# Swaps in a nanobody facing a WhiB family regulator

The starting design is a 115-residue nanobody (VHH) that sits with all three of its binding loops, the CDRs, against a largely helical surface of a WhiB family transcriptional regulator from Micrococcales.

Target sequence: MSPAPAALGVPDHARNAWQQLHSQILTTGPTPCTGADRDDWTGTPAQQGRAARACFDCRALKQCALYAVTAPEPEGVWGGMTPAERQRWAGAA

Starting design: QLQLVESGGGLVQAGGSMRLSCAASRNFNIKYFGWHRQAPGKQRELVAKILYDLTIYADSVKGRFTISRDNTKNTVYLQMNSLKVEDTAVYYCAAYVSGRTTDYWGQGTQVTVSS

Co-folded model of the target and the binder:
């Protein structure tokens, strides 16, 4: 899950998904992607692999994944998915 | 090792309904499921895919087929209504797992729609 600046660029069609994600984060508190290892979420492929695994401990996992495939988010790990995994989802249409 | 086991295929008359099931052998951090099909002499094509509550359908099945998922059973379903002869194909379940370079596929189940 990317830091707060991503919210400023939320397209209209993803606004509801973003609102669901934001509400979930407010309920659950800090997420793995905002902690000490946060650079992993946008780092090398190995770093992003660790980040994707850490996302599975996040209580906002579902909302984060739904937002990221809907926007879509082009970079970084969101909802346990790398950019390539999100593109694979999109390309199967 | 993840295994996908499909069930529910067979013979049905045009206009009829059929439900396919696909059970995953373990909770393997499956990101999403898909159903694909391959008719004789044609390339395998996507039928439907599901990520949480988000569903995508091929235009040819939209409104007639419904994909759903039961995460407590690691099972994905395909409800097929208003079946047409052109829906005849081998239907494959696929699972997409984070961090893998290949998708997991079932062995397929034959669906035959007779007129």
């Amino acid at each position: 899950m990317s830091p707060a600046p991503a919210a400023l660029g939320v397209p209209d069609h993803a606004r509801n998904a973003w609102q669901q994600l934001h509400s979930q984060i407010l309920t659950t508190g800090p997420t793995p992607c905002t902690g000490a290892d946060r650079d992993d979420w946008t780092g090398t492929p190995a770093q992003q692999g660790r980040a994707a695994r850490a996302c599975f401990d996040c209580r906002a996992l579902k909302q984060c994944a739904l937002y990221a495939v809907t926007a879509p988010e082009p970079e970084g790990v969101w909802g346990g998915m790398t950019p390539a995994e999100r593109q694979r989802w999109a390309g199967a249409a | 090792q993840l295994q996908l086991v499909e069930s529910g295929g067979g013979l049905v008359q045009a206009g009829g309904s059929m439900r396919l099931s696909c059970a995953a052998s373990r909770n393997f951090n499956i990101k999403y499921f898909g159903w694909h099909r391959q008719a004789p002499g044609k390339q395998r094509e996507l039928v439907a895919k599901i990520l949480y509550d988000l569903t995508i359908y091929a235009d040819s099945v939209k409104g007639r087929f419904t994909i759903s998922r039961d995460n407590t059973k690691n099972t994905v379903y395909l409800q097929m209504n208003s079946l047409k002869v052109e829906d005849t194909a081998v239907y494959y379940c696929a699972a997409y797992v984070s961090g893998r370079t290949t998708d997991y596929w079932g062995q397929g189940t034959q669906v035959t729609v007779s007129s």

Numbering runs sequentially along each chain and follows no antibody scheme. CDR1 lies against target Phe56, Gly80, Met81 and Trp89. CDR2 also meets Trp89, along with the target helix carrying Lys62, Ala65, Leu66 and Val69. CDR3 reaches target Glu85 and Arg88.

All structures and binding effects described here are computed predictions, and none has been measured. Each trial makes one or more swaps in the template, the best design so far, and is compared with it.

## Trial 1: K49I

Binder Lys49, in CDR2, hydrogen-bonds to the backbone of target Trp89 and rests against Trp89 and Ala92. What happens with isoleucine in its place?

Predicted affinity is far lower, and the variant cannot be placed reliably on the target. Isoleucine has no side-chain donor, so losing the hydrogen bond is a likely cause.

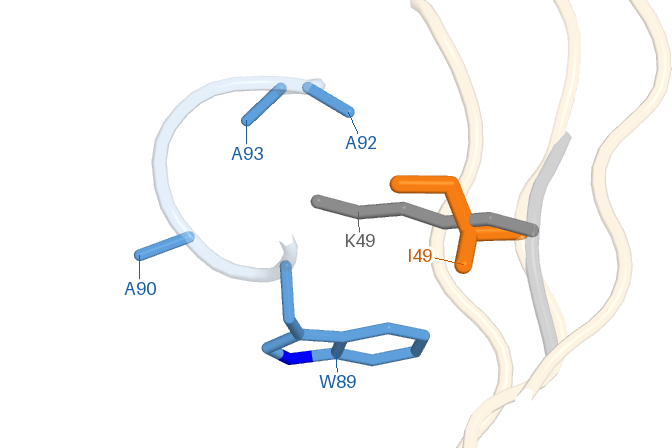
K49I is laid onto the earlier pose near target Trp89 and Ala92, with the old side chain gray, the new one orange and target residues blue. These views use one predicted model apiece and draw its polar contacts as dashes; the text counts only contacts that most of the models share.

## Trial 2: Y32E

In CDR1, Tyr32 leans on target Trp89 and hydrogen-bonds to its backbone. How does glutamate compare?

The swap is predicted to impair binding, and no dependable pose emerges. A charged side chain probably makes a poor substitute for a ring lying against tryptophan.

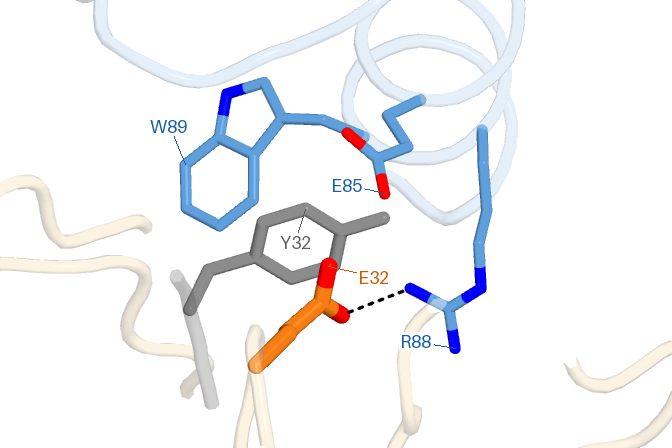
Y32E is shown with target Glu85, Arg88 and Trp89.

## Trial 3: K31N, Y32F and F33I

Binder Lys31 touches target Phe56 and Met81 and hydrogen-bonds to the Gly80 backbone. Its neighbor Tyr32 meets target Trp89, while Phe33 has no steady contact. What follows when these CDR1 residues become asparagine, phenylalanine and isoleucine?

The variant is predicted to bind better and becomes the template. Asn31 keeps only target Met81, and Ile33 has no steady partner. Phe32 gives up the hydrogen bond but lies against target Arg88, Trp89 and Ala92. A plain aromatic ring may suit that patch, although no single swap can be given the credit.

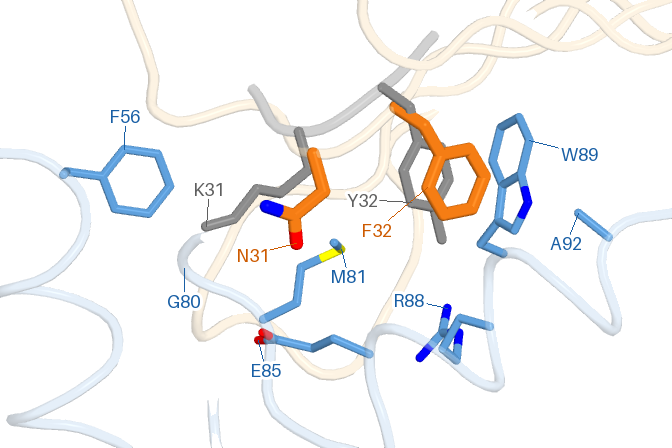
K31N and Y32F appear with target Phe56, Met81, Arg88, Trp89 and Ala92.

## Trial 4: S98P

In the new template, CDR3 Ser98 touches target Phe56 and hydrogen-bonds to the Gly80 backbone. What does proline do here?

It is predicted to impair binding greatly, leaving the pose uncertain. Proline has neither a hydroxyl nor a backbone NH, and it restricts loop shape. Either change could disrupt the link to target Gly80.

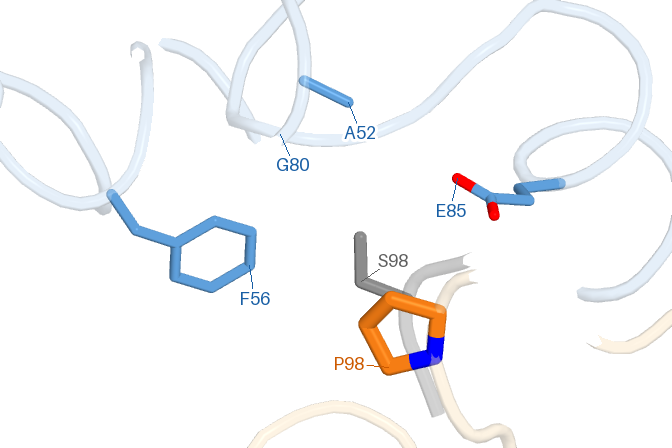
S98P is overlaid on the earlier pose beside target Phe56 and Gly80.

## Trial 5: L51F

Leu51 of CDR2 sits against target Val69 and Trp89. How does the design respond to phenylalanine?

Predicted affinity is lower. Phe51 keeps both partners and adds target Ala65 and Met81, but binder Asn31 loses Met81 and binder Tyr52 loses Ala65. The larger ring seems to gain its contacts by displacing its neighbors.

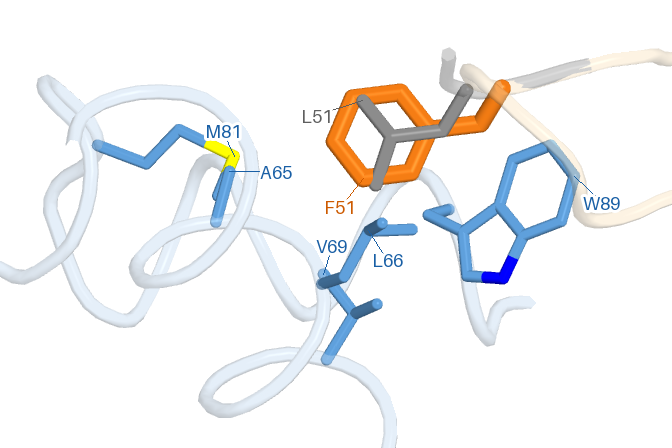
L51F is drawn among target Ala65, Val69, Met81 and Trp89.

## Trial 6: I30T, S98P and D103E

Binder Ile30, in CDR1, has no steady contact. In CDR3, Ser98 meets target Phe56 and Gly80, and Asp103 forms a salt bridge with target Arg88. What comes of swapping them for threonine, proline and glutamate?

The design is predicted to bind far worse. Thr30 reaches target Phe56, but Pro98 only grazes target Phe56, Gly80 and Glu85, and Glu103 hardly meets Arg88. Binder Asn29 and Asn31 also lose target Phe56 and Met81, respectively. Proline is the leading suspect, given its effect alone.

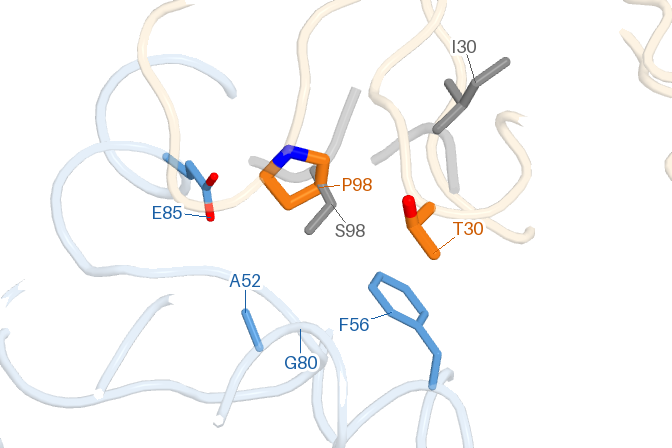
S98P and I30T are shown with target Ala52, Phe56, Gly80 and Glu85.

## Trial 7: I30T, L51F and S98P

Binder Ile30 lacks a steady partner, Leu51 touches target Val69 and Trp89, and Ser98 meets target Phe56 and Gly80. What if threonine, phenylalanine and proline replace them together?

Predicted affinity is much lower, with no pose firm enough to read contacts from. L51F and S98P were each unfavorable alone and probably explain the result. The part played by I30T is unknown.

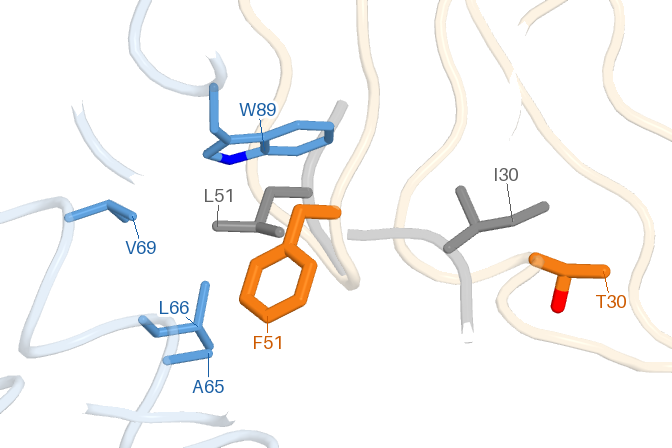
L51F and I30T appear with target Ala65, Leu66, Val69 and Trp89.

## Trial 8: L54V

CDR2 Leu54 spans target Leu66 and Trp89. What is the effect of valine?

This swap is predicted to impair binding. Val54 retains target Leu66 but loses Trp89. Valine is also nonpolar, but it is shorter and apparently cannot reach the tryptophan.

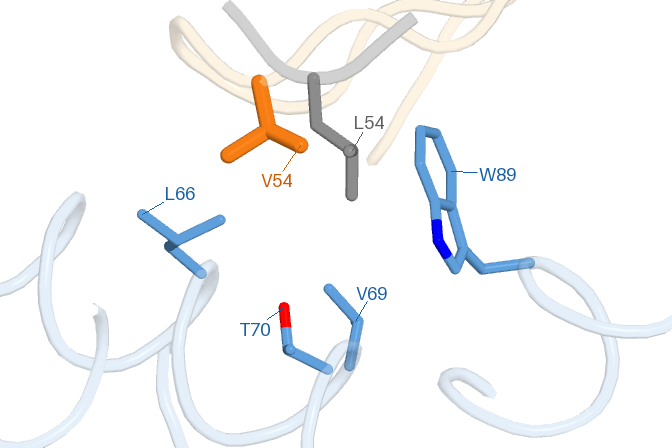
L54V is drawn with target Leu66, Val69, Thr70 and Trp89.

## Trial 9: S98E

Binder Ser98 rests beside target Phe56 while hydrogen-bonding to the Gly80 backbone. How does glutamate fare there?

The variant is predicted to bind worse. Glu98 touches target Ala52 and Phe56, but the bond to Gly80 is gone. Like proline, glutamate lacks serine's hydroxyl, which suggests that a small hydrogen-bond donor suits this spot.

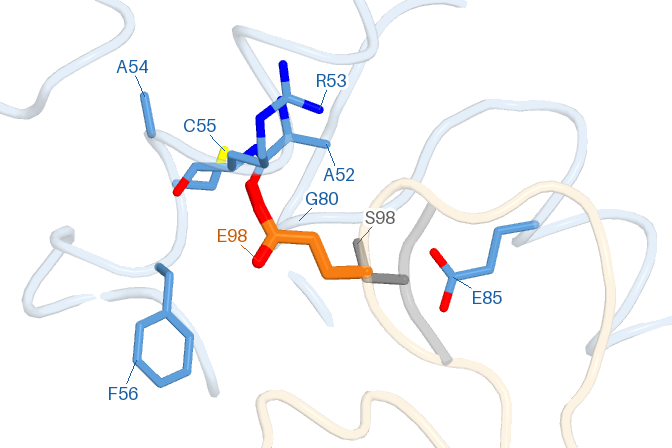
S98E is shown with target Ala52, Phe56, Gly80 and Glu85.

## Trial 10: F32P, L51R and D103L

Binder Phe32 contacts target Arg88, Trp89 and Ala92, Leu51 contacts target Val69 and Trp89, and Asp103 pairs with target Arg88. What results from proline, arginine and leucine at these positions?

Together they are predicted to impair binding severely, and the complex has no trustworthy pose. The swaps remove an aromatic ring, put a charge in a nonpolar patch and eliminate the acid of a salt bridge. Any of these could contribute.

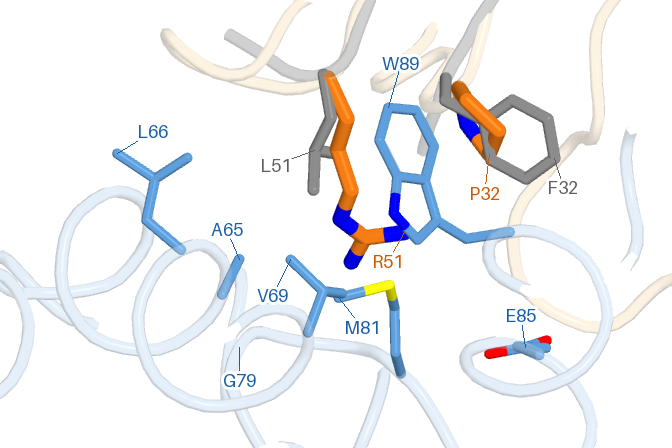
L51R and F32P are laid onto the earlier pose near target Val69, Met81 and Trp89.

## Trial 11: N29R, I50F and T102Q

CDR1 Asn29 lies against target Phe56, CDR2 Ile50 just brushes target Trp89, and CDR3 Thr102 has no steady contact. What do arginine, phenylalanine and glutamine bring?

Predicted affinity is far lower. Arg29 and Gln102 have no lasting partner, and Phe50 still only brushes Trp89. The pose shifts: binder Phe32 trades target Arg88 for Met81, and binder Tyr52 gains target Phe56 and a hydrogen bond to the Gly79 backbone. Binder Asn31 and Leu46 lose target Met81 and Ala93, respectively. Losing the Asn29 contact or adding bulk at position 50 might drive the shift, but the effects cannot be separated.

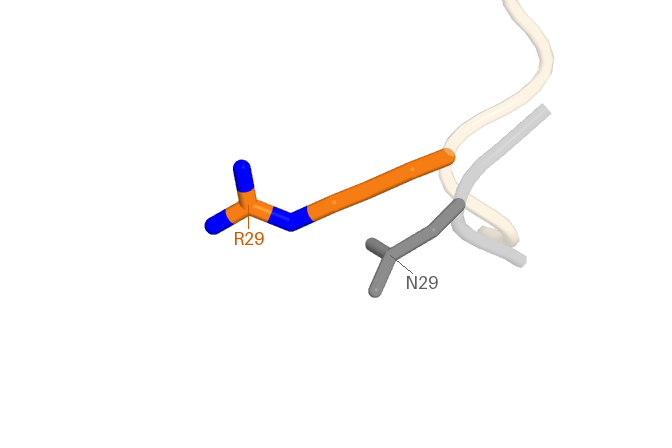
N29R is shown with the old binder laid onto the new pose and no target residue near enough to draw.

## Trial 12: D103E

Binder Asp103 forms a salt bridge with target Arg88. What happens when glutamate is the only swap?

It is predicted to improve binding, and this variant becomes the template. Glu103 keeps the salt bridge, while binder Leu54 loses target Leu66. The longer side chain may meet the arginine more comfortably, though the contacts alone do not explain the gain. In trial 6, the accompanying swaps probably masked this benefit.

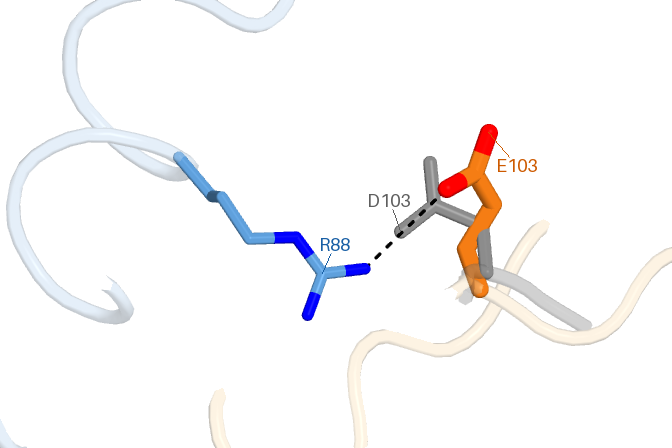
D103E is drawn with target Arg88.

## Trial 13: L51F

In the template carrying Glu103, binder Leu51 touches target Met81 and Trp89. How does phenylalanine behave in this setting?

The design is predicted to bind much worse. Phe51 again contacts target Ala65, Val69, Met81 and Trp89. Binder Tyr52 loses target Ala65, and binder Ser98 loses its hydrogen bond to target Gly80. In both templates, the extra bulk appears to disturb contacts elsewhere.

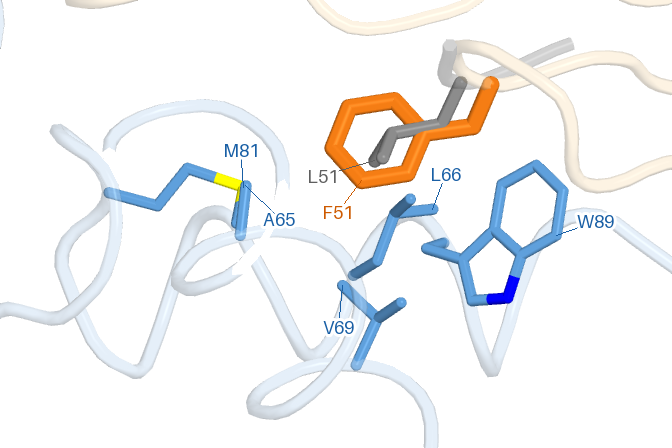
L51F appears with target Ala65, Leu66, Val69, Met81 and Trp89.

## Trial 14: K49V, L51T and I56L

Binder Lys49 now hydrogen-bonds to the backbones of target Trp89 and Ala92. Leu51 meets target Met81 and Trp89, and binder Ile56 also touches Trp89. What if these CDR2 residues become valine, threonine and leucine?

Predicted affinity is sharply lower, and no reliable placement is found. Valine, like isoleucine in trial 1, cannot supply lysine's hydrogen bonds. That is a plausible cause, but all three swaps alter the surface facing target Trp89.

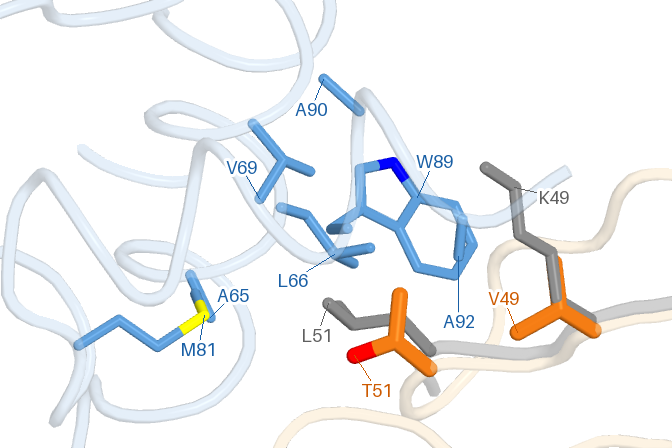
L51T and K49V are overlaid on the earlier pose with target Met81, Trp89 and Ala92.

## Trial 15: S98P

Binder Ser98 still touches target Phe56 and bonds to the Gly80 backbone. What does proline do with Glu103 in the template?

The swap is predicted to impair binding heavily, and the pose is unresolved. Every variant containing Pro98 shows a large predicted loss, consistent with a need for serine's hydrogen bond or for the loop shape it allows.

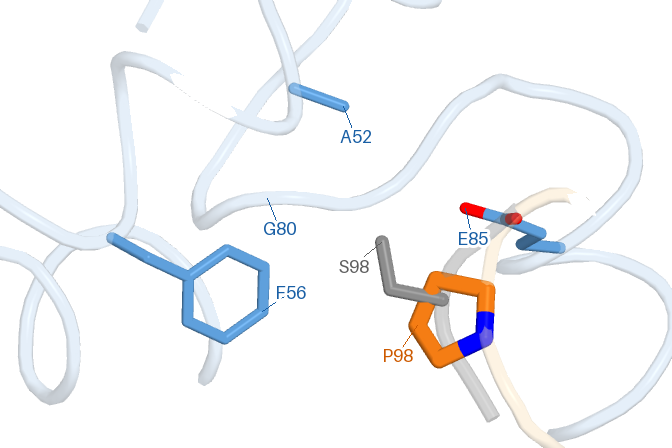
S98P is laid onto the earlier pose near target Ala52, Phe56, Gly80 and Glu85.

## Trial 16: N31V, G99D and E103D

Binder Asn31 touches target Met81, the Gly99 backbone hydrogen-bonds to target Glu85, and Glu103 pairs with target Arg88. What is the effect of valine at the first position and aspartate at the other two?

This combination is predicted to bind far worse. Val31 and Asp103 keep the same partners, but Asp99 only skims target Glu85, which binder Tyr96 now touches. Binder Phe32 loses its contact with target Ala92, Lys49 its hydrogen bond to that residue, and Arg100 its backbone bond to target Arg88. Asp99 may be repelled by Glu85, and E103D undoes a favorable swap, but each one's share is uncertain.

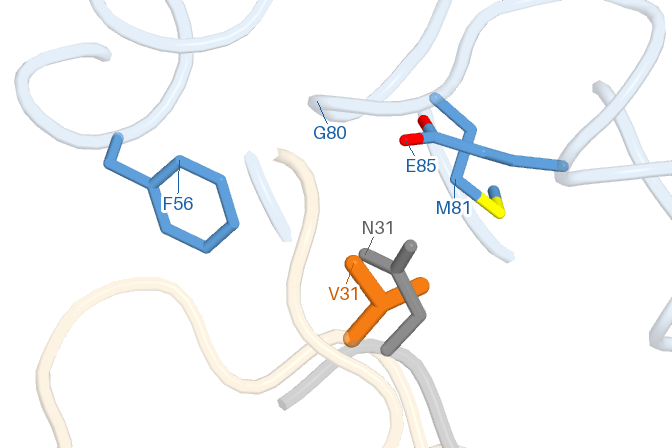
N31V is shown with target Phe56, Gly80, Met81 and Glu85.

## The final design

The best design is the template from trial 12, which carries K31N, Y32F, F33I and D103E. Its predicted affinity is far higher than that of the starting design, and its interface is modelled with confidence.

Final sequence: QLQLVESGGGLVQAGGSMRLSCAASRNFNINFIGWHRQAPGKQRELVAKILYDLTIYADSVKGRFTISRDNTKNTVYLQMNSLKVEDTAVYYCAAYVSGRTTEYWGQGTQVTVSS

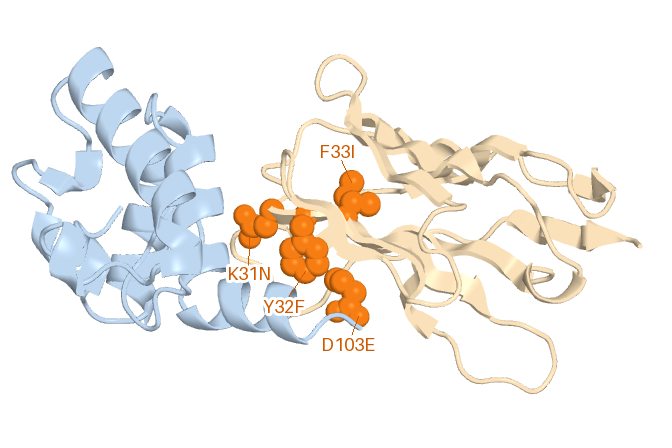
The whole final complex shows the target in pale blue and the binder in pale orange, with side chains that differ from the start as orange spheres.

## What this target wants from a binder

The predictions favor a nonpolar cradle around target Trp89, built from binder Phe32, Leu51, Leu54 and Ile56, with Lys49 donating hydrogen bonds to the nearby target backbone. Shape matters within it. Position 32 appears to prefer an aromatic ring, while leucine is favored over the larger phenylalanine at 51 and the shorter valine at 54.

In CDR3, they favor a small donor, Ser98, facing target Gly80, and glutamate over aspartate at 103, facing target Arg88. The favored design also retains Gly99 beside target Glu85, Asn29 against target Phe56, Tyr52 along the target helix and Asp53 paired with target Lys62, though none of these was tested alone.

The predictions argue against proline or glutamate at binder position 98, glutamate at 32 and branched nonpolar residues at 49. A charge at 51 or 99 is also suspect, on evidence from combined swaps only. Overall, they favor preserving the hydrogen bonds of Lys49 and Ser98 and the fit around target Trp89 over adding bulk to reach more of the target.